User: An exposed tryptophan sits on a strand of the target, the ribosomal silencing factor RsfS from Pseudomonadota, and a nanobody is modelled against it.

Target: MDSKEFKQFVIDKMEDLKARDIVDIDVSEKSTVTDNMLICSGNSKRHVVSIAQNVVYETKQAGHAPLSVEGQQEGEWVLVDLGEIVVHVMQDDTRDFYQLEKLWS

Starting nanobody: QVKLEESGGGLVQAGRSLRLSCAASEHTDGNYYLGWFRQAPGKERESVAVIIVNDRFINYADSVKGRFTISRDNAKKTLYLQMNSLKPEDTAVYYCAADPRPSRDSASWGQGTQVTVSS

A model of the two together, with the target as the first chain:
Amino acid sequence: MDSKEFKQFVIDKMEDLKARDIVDIDVSEKSTVTDNMLICSGNSKRHVVSIAQNVVYETKQAGHAPLSVEGQQEGEWVLVDLGEIVVHVMQDDTRDFYQLEKLWS
Amino acid sequence: QVKLEESGGGLVQAGRSLRLSCAASEHTDGNYYLGWFRQAPGKERESVAVIIVNDRFINYADSVKGRFTISRDNAKKTLYLQMNSLKPEDTAVYYCAADPRPSRDSASWGQGTQVTVSS
């Protein structure tokens, strides 16, 4: 699975669980360690965790297990580091507070 | 729960430097977010510099790139913001923020430190 196919695969797994407002930011010129930052919103702590867990599960099954997963216990912001892609699943108020999209876009 | 305190602000002339410090009550070597925000009077709070996933991703607002450097010293539980070539438009209250465990309804951040840059 090439990089573009893998990115679309990850986006599809976010969409499967009804992730909202998915943003794909190309950070390859700003970072030497990853190429894309995917950011999305969930409706609740449980929904955020479910989206993130689906990404974790499906990427593991596809042979691309995450390097790390942070924030699963709390559910306000879960970060899934896939190496060439990093996924941020956040509740709206948390997403607005940290303004990651403004810094990286 | 991490408690944060900012320090190092003050009045400086344009073109000079300041280093802000943010002392944390707990180690920050596991945090997936550490950052600095600023807010000038009558303006919205804006993100200035960020460290994500233990220094894996470091970035800056366009207005400060090449002049500001975010760093940390885990042994001292301290986050830093080195501000070089300061401009009057950098005048603001600067806040640090950390999210070592996103279990809170609001982010942890300090009370802020004033930076005033005179022309």
């Amino acid at each position: 699975m090439d990089s573009k196919e893998f990115k679309q695969f990850v986006i599809d797994k976010m969409e499967d669980l009804k992730a909202r407002d998915i943003v794909d930011i190309d950070v390859s010129e700003k970072s030497t360690v990853t190429d894309n930052m995917l950011i999305c919103s969930g409706n609740s702590k449980r929904h955020v965790v479910s989206i993130a867990q689906n990404v974790v599960y499906e990427t593991k099954q596809a042979g691309h297990a995450p390097l790390s997963v942070e924030g699963q216990q709390e559910g306000e912001w879960v970060l899934v580091d896939l190496g060439e892609i990093v996924v941020h699943v956040m509740q709206d108020d948390t997403r607005d507070f940290y303004q990651l999209e403004k810094l990286w876009s | 729960q991490v408690k944060l305190e900012e320090s190092g602000g003050g009045l400086v002339q344009a073109g000079r430097s300041l280093r802000l410090s943010c002392a944390a009550s707990e180690h920050t070597d596991g945090n997936y977010y550490l950052g600095w925000f600023r807010q000038a009077p009558g303006k919205e709070r804006e993100s200035v510099a960020v460290i994500i996933v233990n220094d894996r991703f470091i970035n800056y607002a366009d207005s400060v790139k090449g002049r500001f450097t975010i760093s940390r010293d885990n042994a001292k539980k301290t986050l830093y913001l080195q501000m070089n070539s300061l401009k009057p438009e950098d005048t603001a209250v600067y806040y640090c923020a950390a999210d070592p465990r996103p279990s809170r309804d609001s982010a942890s951040w300090g009370q802020g430190t004033q930076v005033t840059v005179s022309s």

How do they meet?

Reply: The binder's Tyr32, Tyr33 and Pro102 surround that tryptophan, the target's Trp77, while CDR2 and framework residues cover neighbouring strands and a helix. Numbering is sequential along each chain, not by an antibody scheme. All structures and binding changes here are computed, with none confirmed by measurement.

User: Any binding penalty from F57S in the first round?

Reply: Yes, a large predicted penalty. The binder's Phe57, in CDR2, rests against the target's Val33, Thr34 and Val86. With serine, no reliable pose emerges, perhaps because a small polar side chain cannot cover this mostly nonpolar patch.

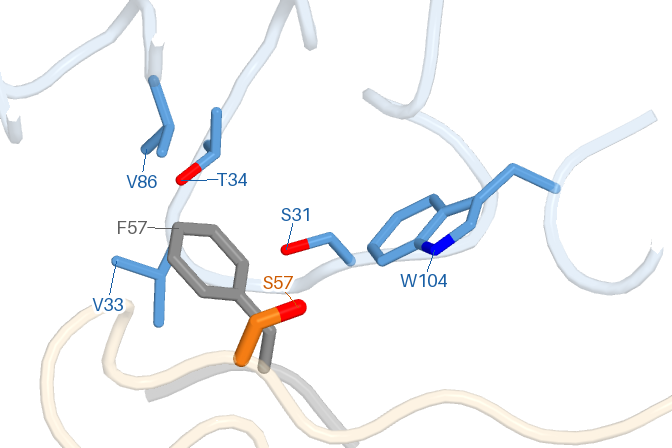
F57S near target Val33, Thr34 and Val86, with the old side chain gray, the new one orange and target residues blue. Throughout, dashed lines are the polar contacts of just the one model drawn; the description keeps to bonds found in a majority of the models.

User: Does F57P give better affinity than the running best has?

Reply: No, far poorer predicted affinity, again without a dependable pose. Proline is nonpolar but compact, and it constrains the backbone. Both substitutions remove an aromatic ring, which may be what this patch needs. The starting design stays.

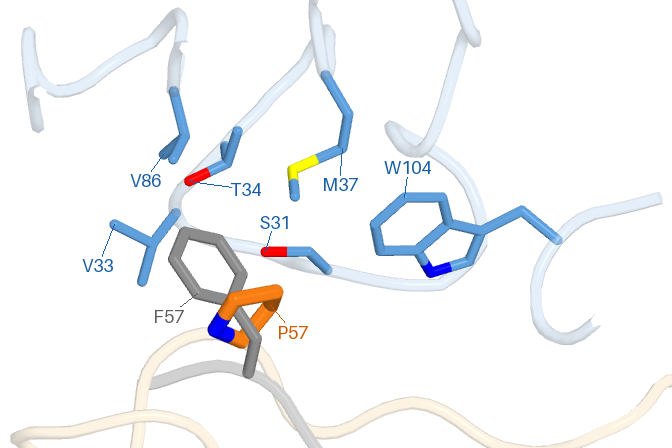
F57P near target Val33, Thr34, Val86 and Trp104.

User: Does the binder bind better with Y32I/F57H?

Reply: Yes, better in the prediction, and this becomes the running best. In CDR1, Tyr32 touches the target's Glu70 and Trp77 and hydrogen-bonds to the Trp77 backbone. Isoleucine gives up that bond but adds the target's Val78 and Leu79, plausibly suiting this hydrophobic strand. The binder's His57 keeps a ring against target Thr34 and Val86, trading Val33 for Trp104. Neither substitution can be credited alone.

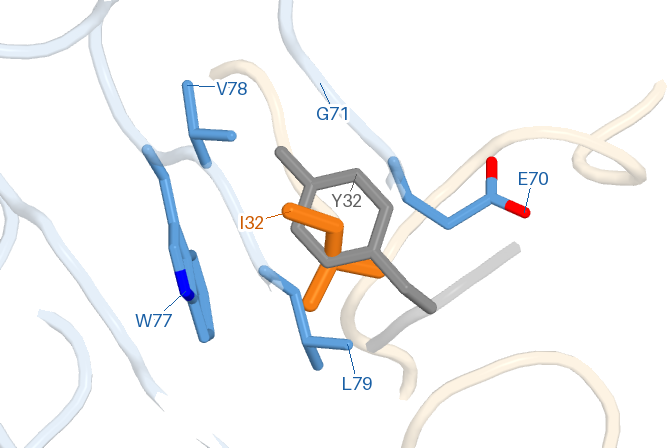
Y32I with target Glu70, Trp77, Val78 and Leu79.

User: Were the binder to carry A97L, how would it fare?

Reply: Likely far worse than the running best. Ala97, at the base of CDR3, only grazes the target's Phe97 and Tyr98. Leucine reaches Tyr98, but the binder's Phe37 loses target Tyr98 and Gln99, and its Ile32 loses Leu79. Despite new polar contacts elsewhere, the bulk seems to disrupt the surrounding fit.

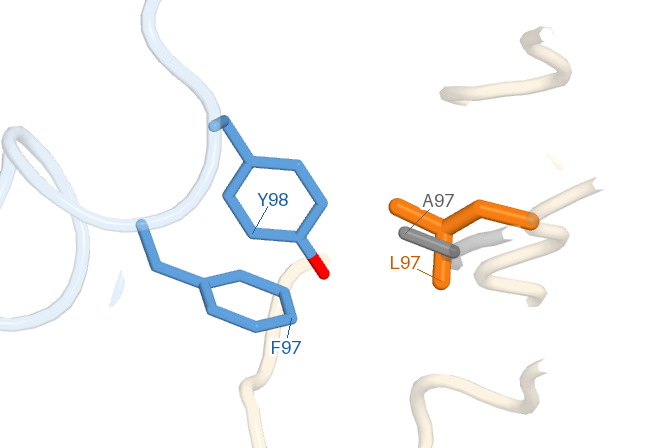
A97L with target Phe97 and Tyr98.

User: Any binding penalty from I32Y/R104I?

Reply: Yes, a predicted penalty. The binder's Tyr32 hydrogen-bonds to the target backbone at Trp77 and Leu79 but no longer nestles against Val78 and Leu79. In CDR3, Arg104 forms a salt bridge with target Asp93 and a hydrogen bond with Gln91; isoleucine instead leans on Asp93, Thr94 and Phe97. The pose shifts, and either substitution could be responsible.

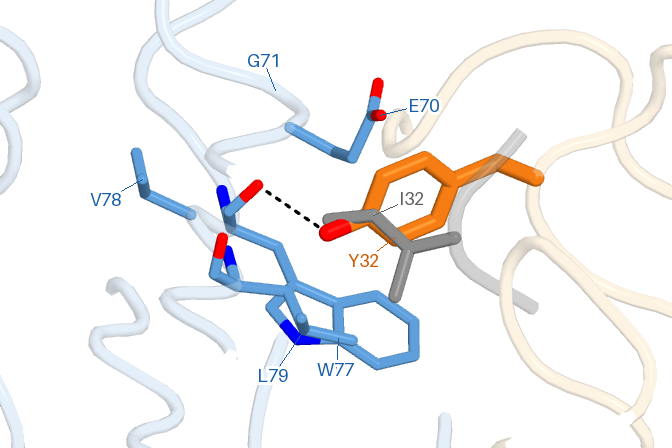
I32Y with target Glu70, Trp77, Val78 and Leu79.

User: Does G30R/P100Y give better affinity than the running best has?

Reply: No, poorer predicted affinity. The binder's Arg30, like the glycine before it, only brushes the target's Glu70. Its Pro100 lightly meets target Glu74 and Tyr98, whereas tyrosine finds no lasting partner. The neighbouring Arg101 loses its salt bridge to target Asp93 and its contact with Phe97, so removing proline may unsettle CDR3, though the pair is not separated.

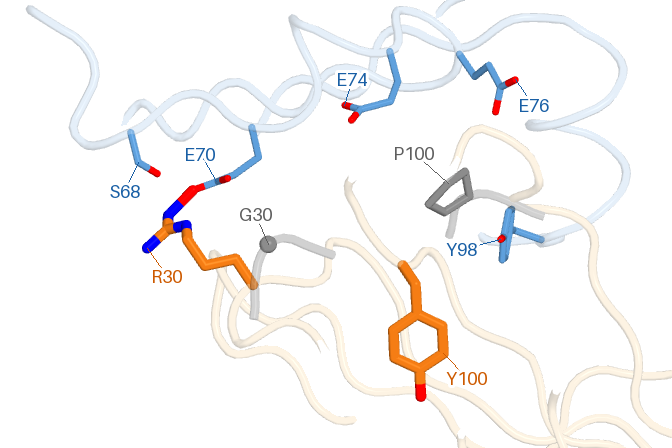
G30R/P100Y near target Glu70, Glu74 and Tyr98.

User: Does the binder bind better with V50I/R104N?

Reply: No, it is predicted to bind far worse, with no trustworthy pose. Val50, in CDR2, lies against the target's Leu103 and Trp104, and isoleucine adds bulk there. Asparagine removes the charge that binder Arg104 offers target Asp93. This round cannot apportion the blame.

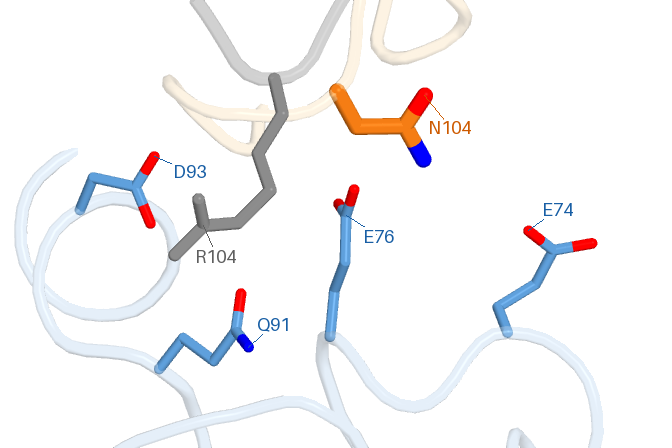
R104N near target Glu76, Gln91 and Asp93, with the variant laid onto the earlier design's pose.

User: How would the binder fare with Y33W?

Reply: Likely far worse than the running best. The binder's Tyr33 sits among the target's Trp77, Tyr98 and Leu100. Tryptophan yields no convincing pose, suggesting that its double ring is too large for that space.

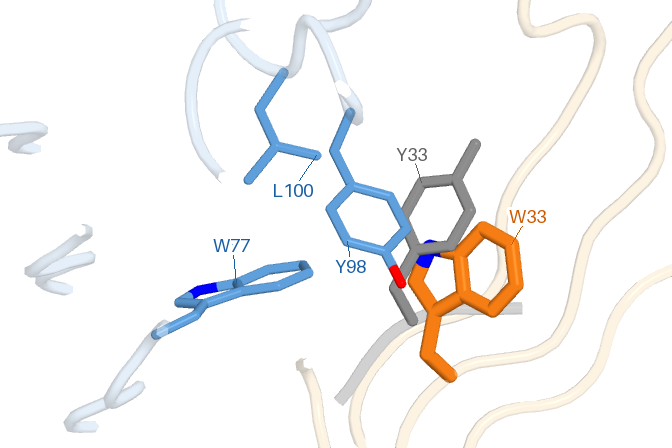
Y33W with target Trp77, Tyr98 and Leu100.

User: Any binding penalty from I32L/R101K?

Reply: Yes, a large predicted one, and the pose becomes uncertain. Leucine branches differently from the binder's Ile32, which fits along target Trp77 to Leu79. Lysine keeps the charge of Arg101 but lacks its flat guanidinium group, suited to pairing with target Asp93 beside Phe97. Either change of shape could matter.

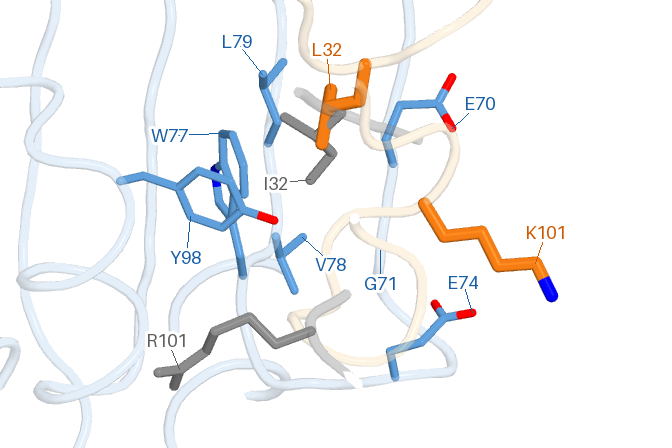
I32L/R101K near target Glu74, Trp77, Leu79 and Tyr98.

User: Does V50G give better affinity than the running best has?

Reply: No, about equal predicted affinity, so valine stays. Glycine nearly lets go of the target's Leu103 and Trp104, but the binder's Ser47, Ile52 and Asn59 gain contacts with target Gln99, His88 and Leu103, respectively. These may offset the loss.

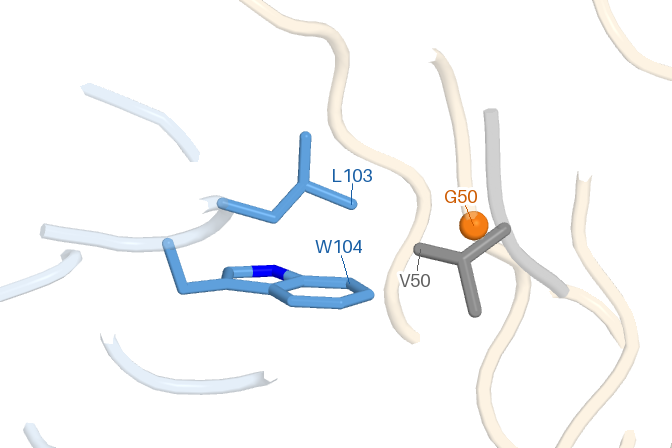
V50G with target Leu103 and Trp104.

User: Does the binder bind better with I32Y/R104P?

Reply: No, worse in the prediction. The binder's Tyr32 again swaps nonpolar contact for backbone hydrogen bonds. Its Pro104 touches target Thr94 and Phe97 but cannot replace arginine's bonds to Gln91 and Asp93. As with I32Y/R104I, binder Tyr33 and Phe37 lose contacts, and the two substitutions remain entangled.

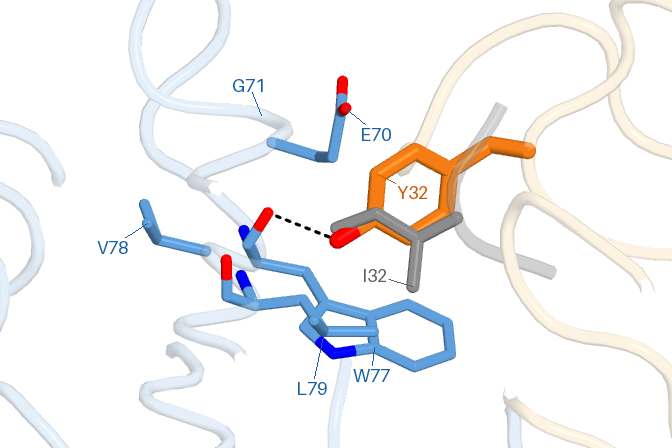
I32Y beside target Glu70, Trp77, Val78 and Leu79.

User: Were the binder to carry V53P/A107L, how would it fare?

Reply: Likely far worse than the running best, with no credible pose. The binder's Val53 touches the target's Glu70 and Leu79, and proline could distort CDR2 there. Ala107, in CDR3, has no stable partner, so its contacts say little about leucine's share.

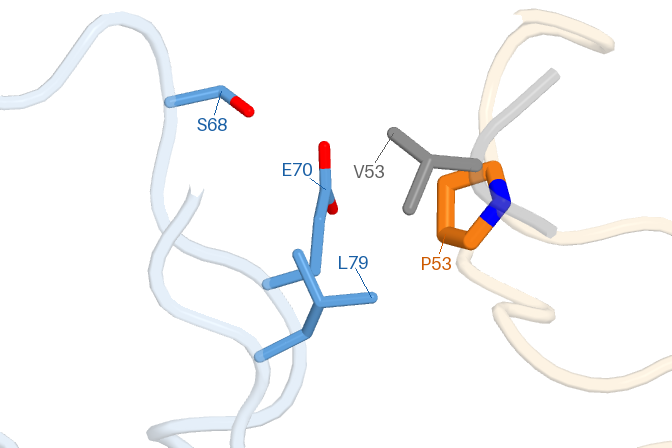
V53P with target Ser68, Glu70 and Leu79.

User: Any binding penalty from I32Y/D99I?

Reply: Yes, a large predicted penalty, without a settled pose. Besides losing Ile32, the binder loses Asp99, which lies against target Trp77 and Tyr98. The other I32Y pairs retain a pose, hinting that isoleucine fits poorly at 99, although D99I is not tested alone.

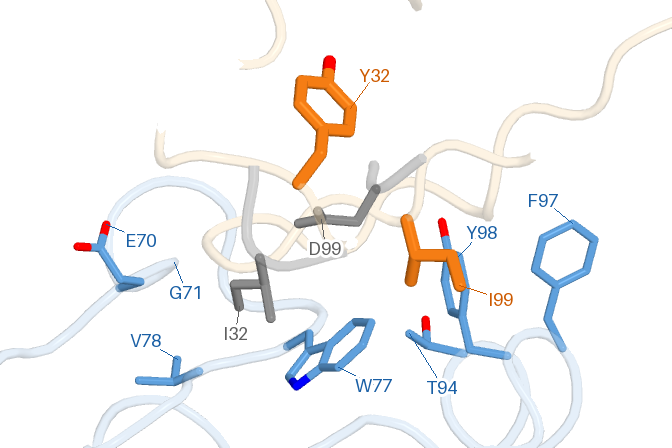
I32Y/D99I near target Trp77, Val78 and Tyr98, with the variant laid onto the earlier design's pose.

User: Does I32S give better affinity than the running best has?

Reply: No, far poorer predicted affinity. Serine keeps only the target's Glu70, abandoning Trp77, Val78 and Leu79, and the binder's Arg101 loses its salt bridge to target Asp93. This single substitution suggests that position 32 needs enough nonpolar surface to cover the strand.

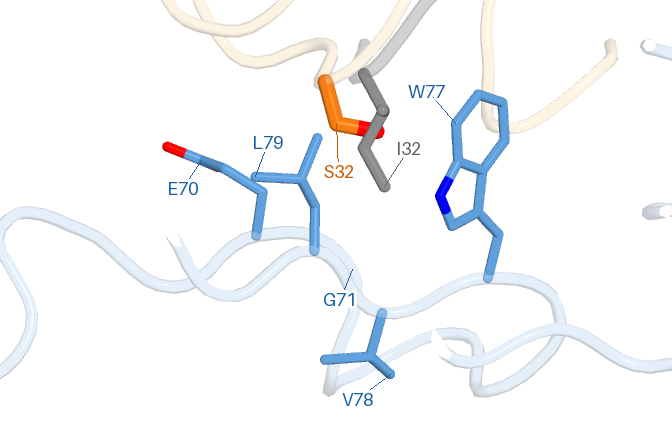
I32S with target Glu70, Trp77, Val78 and Leu79.

User: Does the binder bind better with V50I?

Reply: No, far worse by prediction, and no reliable pose is found. This substitution alone could account for the V50I/R104N result. Since glycine is tolerated, the space beside target Leu103 and Trp104 seems to accept shrinking but not even one extra carbon.

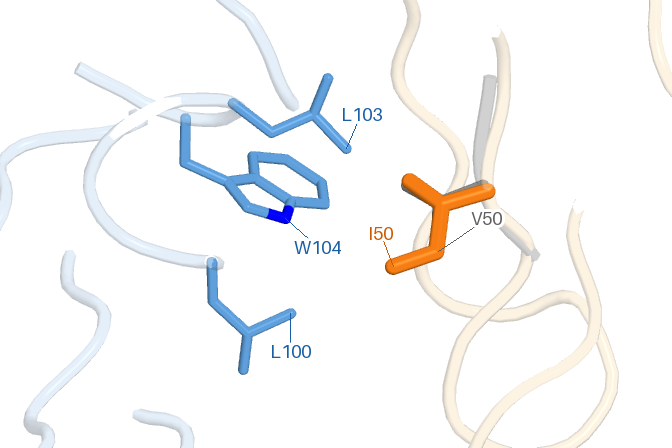
V50I with target Leu100, Leu103 and Trp104.

User: How would the binder fare with G30W?

Reply: Likely better than the running best, which it replaces. The binder's Gly30 skims target Glu70, while tryptophan makes no persistent target contact, so its own contacts do not explain the gain. Elsewhere, binder Arg56 reaches target Val33, Asn59 hydrogen-bonds to the Leu103 backbone and Arg101 to Thr94, while Val50 loses Trp104. The effect may be indirect.

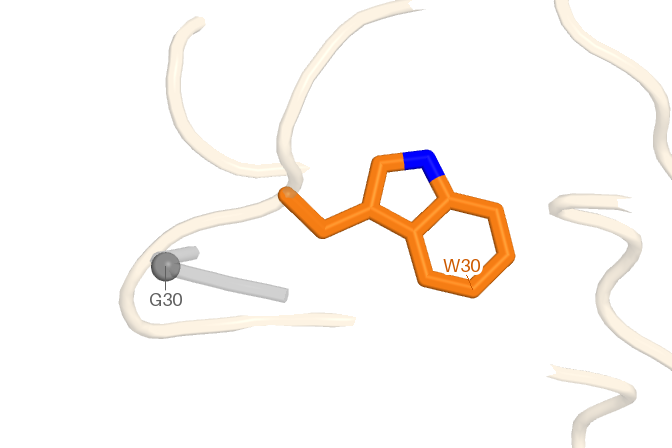
G30W, with the old binder laid onto the new pose and no target residue close enough to be drawn.

User: Which design is best overall?

Reply: The one carrying G30W/Y32I/F57H. It is predicted to bind far better than the start, with a confidently modelled interface.

Final nanobody: QVKLEESGGGLVQAGRSLRLSCAASEHTDWNIYLGWFRQAPGKERESVAVIIVNDRHINYADSVKGRFTISRDNAKKTLYLQMNSLKPEDTAVYYCAADPRPSRDSASWGQGTQVTVSS

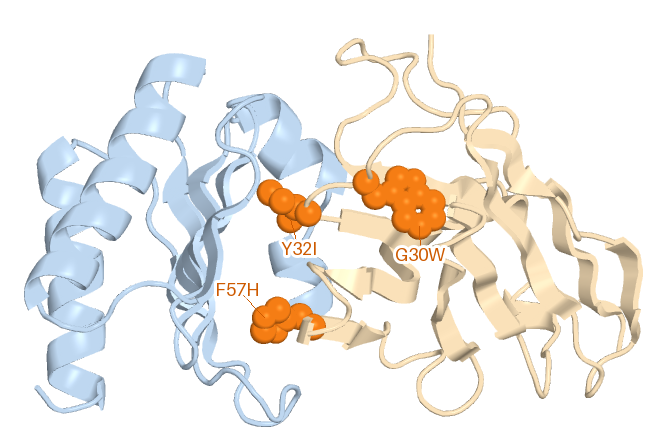
The whole final complex, target pale blue and binder pale orange, with side chains that differ from the start as orange spheres.

User: What does this target want from a binder?

Reply: The predictions favor close-fitting nonpolar cover with charged partners around it. The binder's Ile32 spans the target's Trp77 to Leu79, its Tyr33 fits among Trp77, Tyr98 and Leu100, and an aromatic ring at 57 covers Thr34 and Val86. Framework Phe37 and Trp109 meet the target's Tyr98 and Phe97, respectively. In the final model, binder Arg56 pairs with target Asp81, Arg101 with Glu76 and Asp93, and Arg104 with Glu76, though no arginine is tested alone. Tryptophan is favored at binder position 30, for unclear reasons.

The predictions argue against enlarging binder Tyr33, Val50 or Ala97, against serine at 32, and against serine or proline at 57.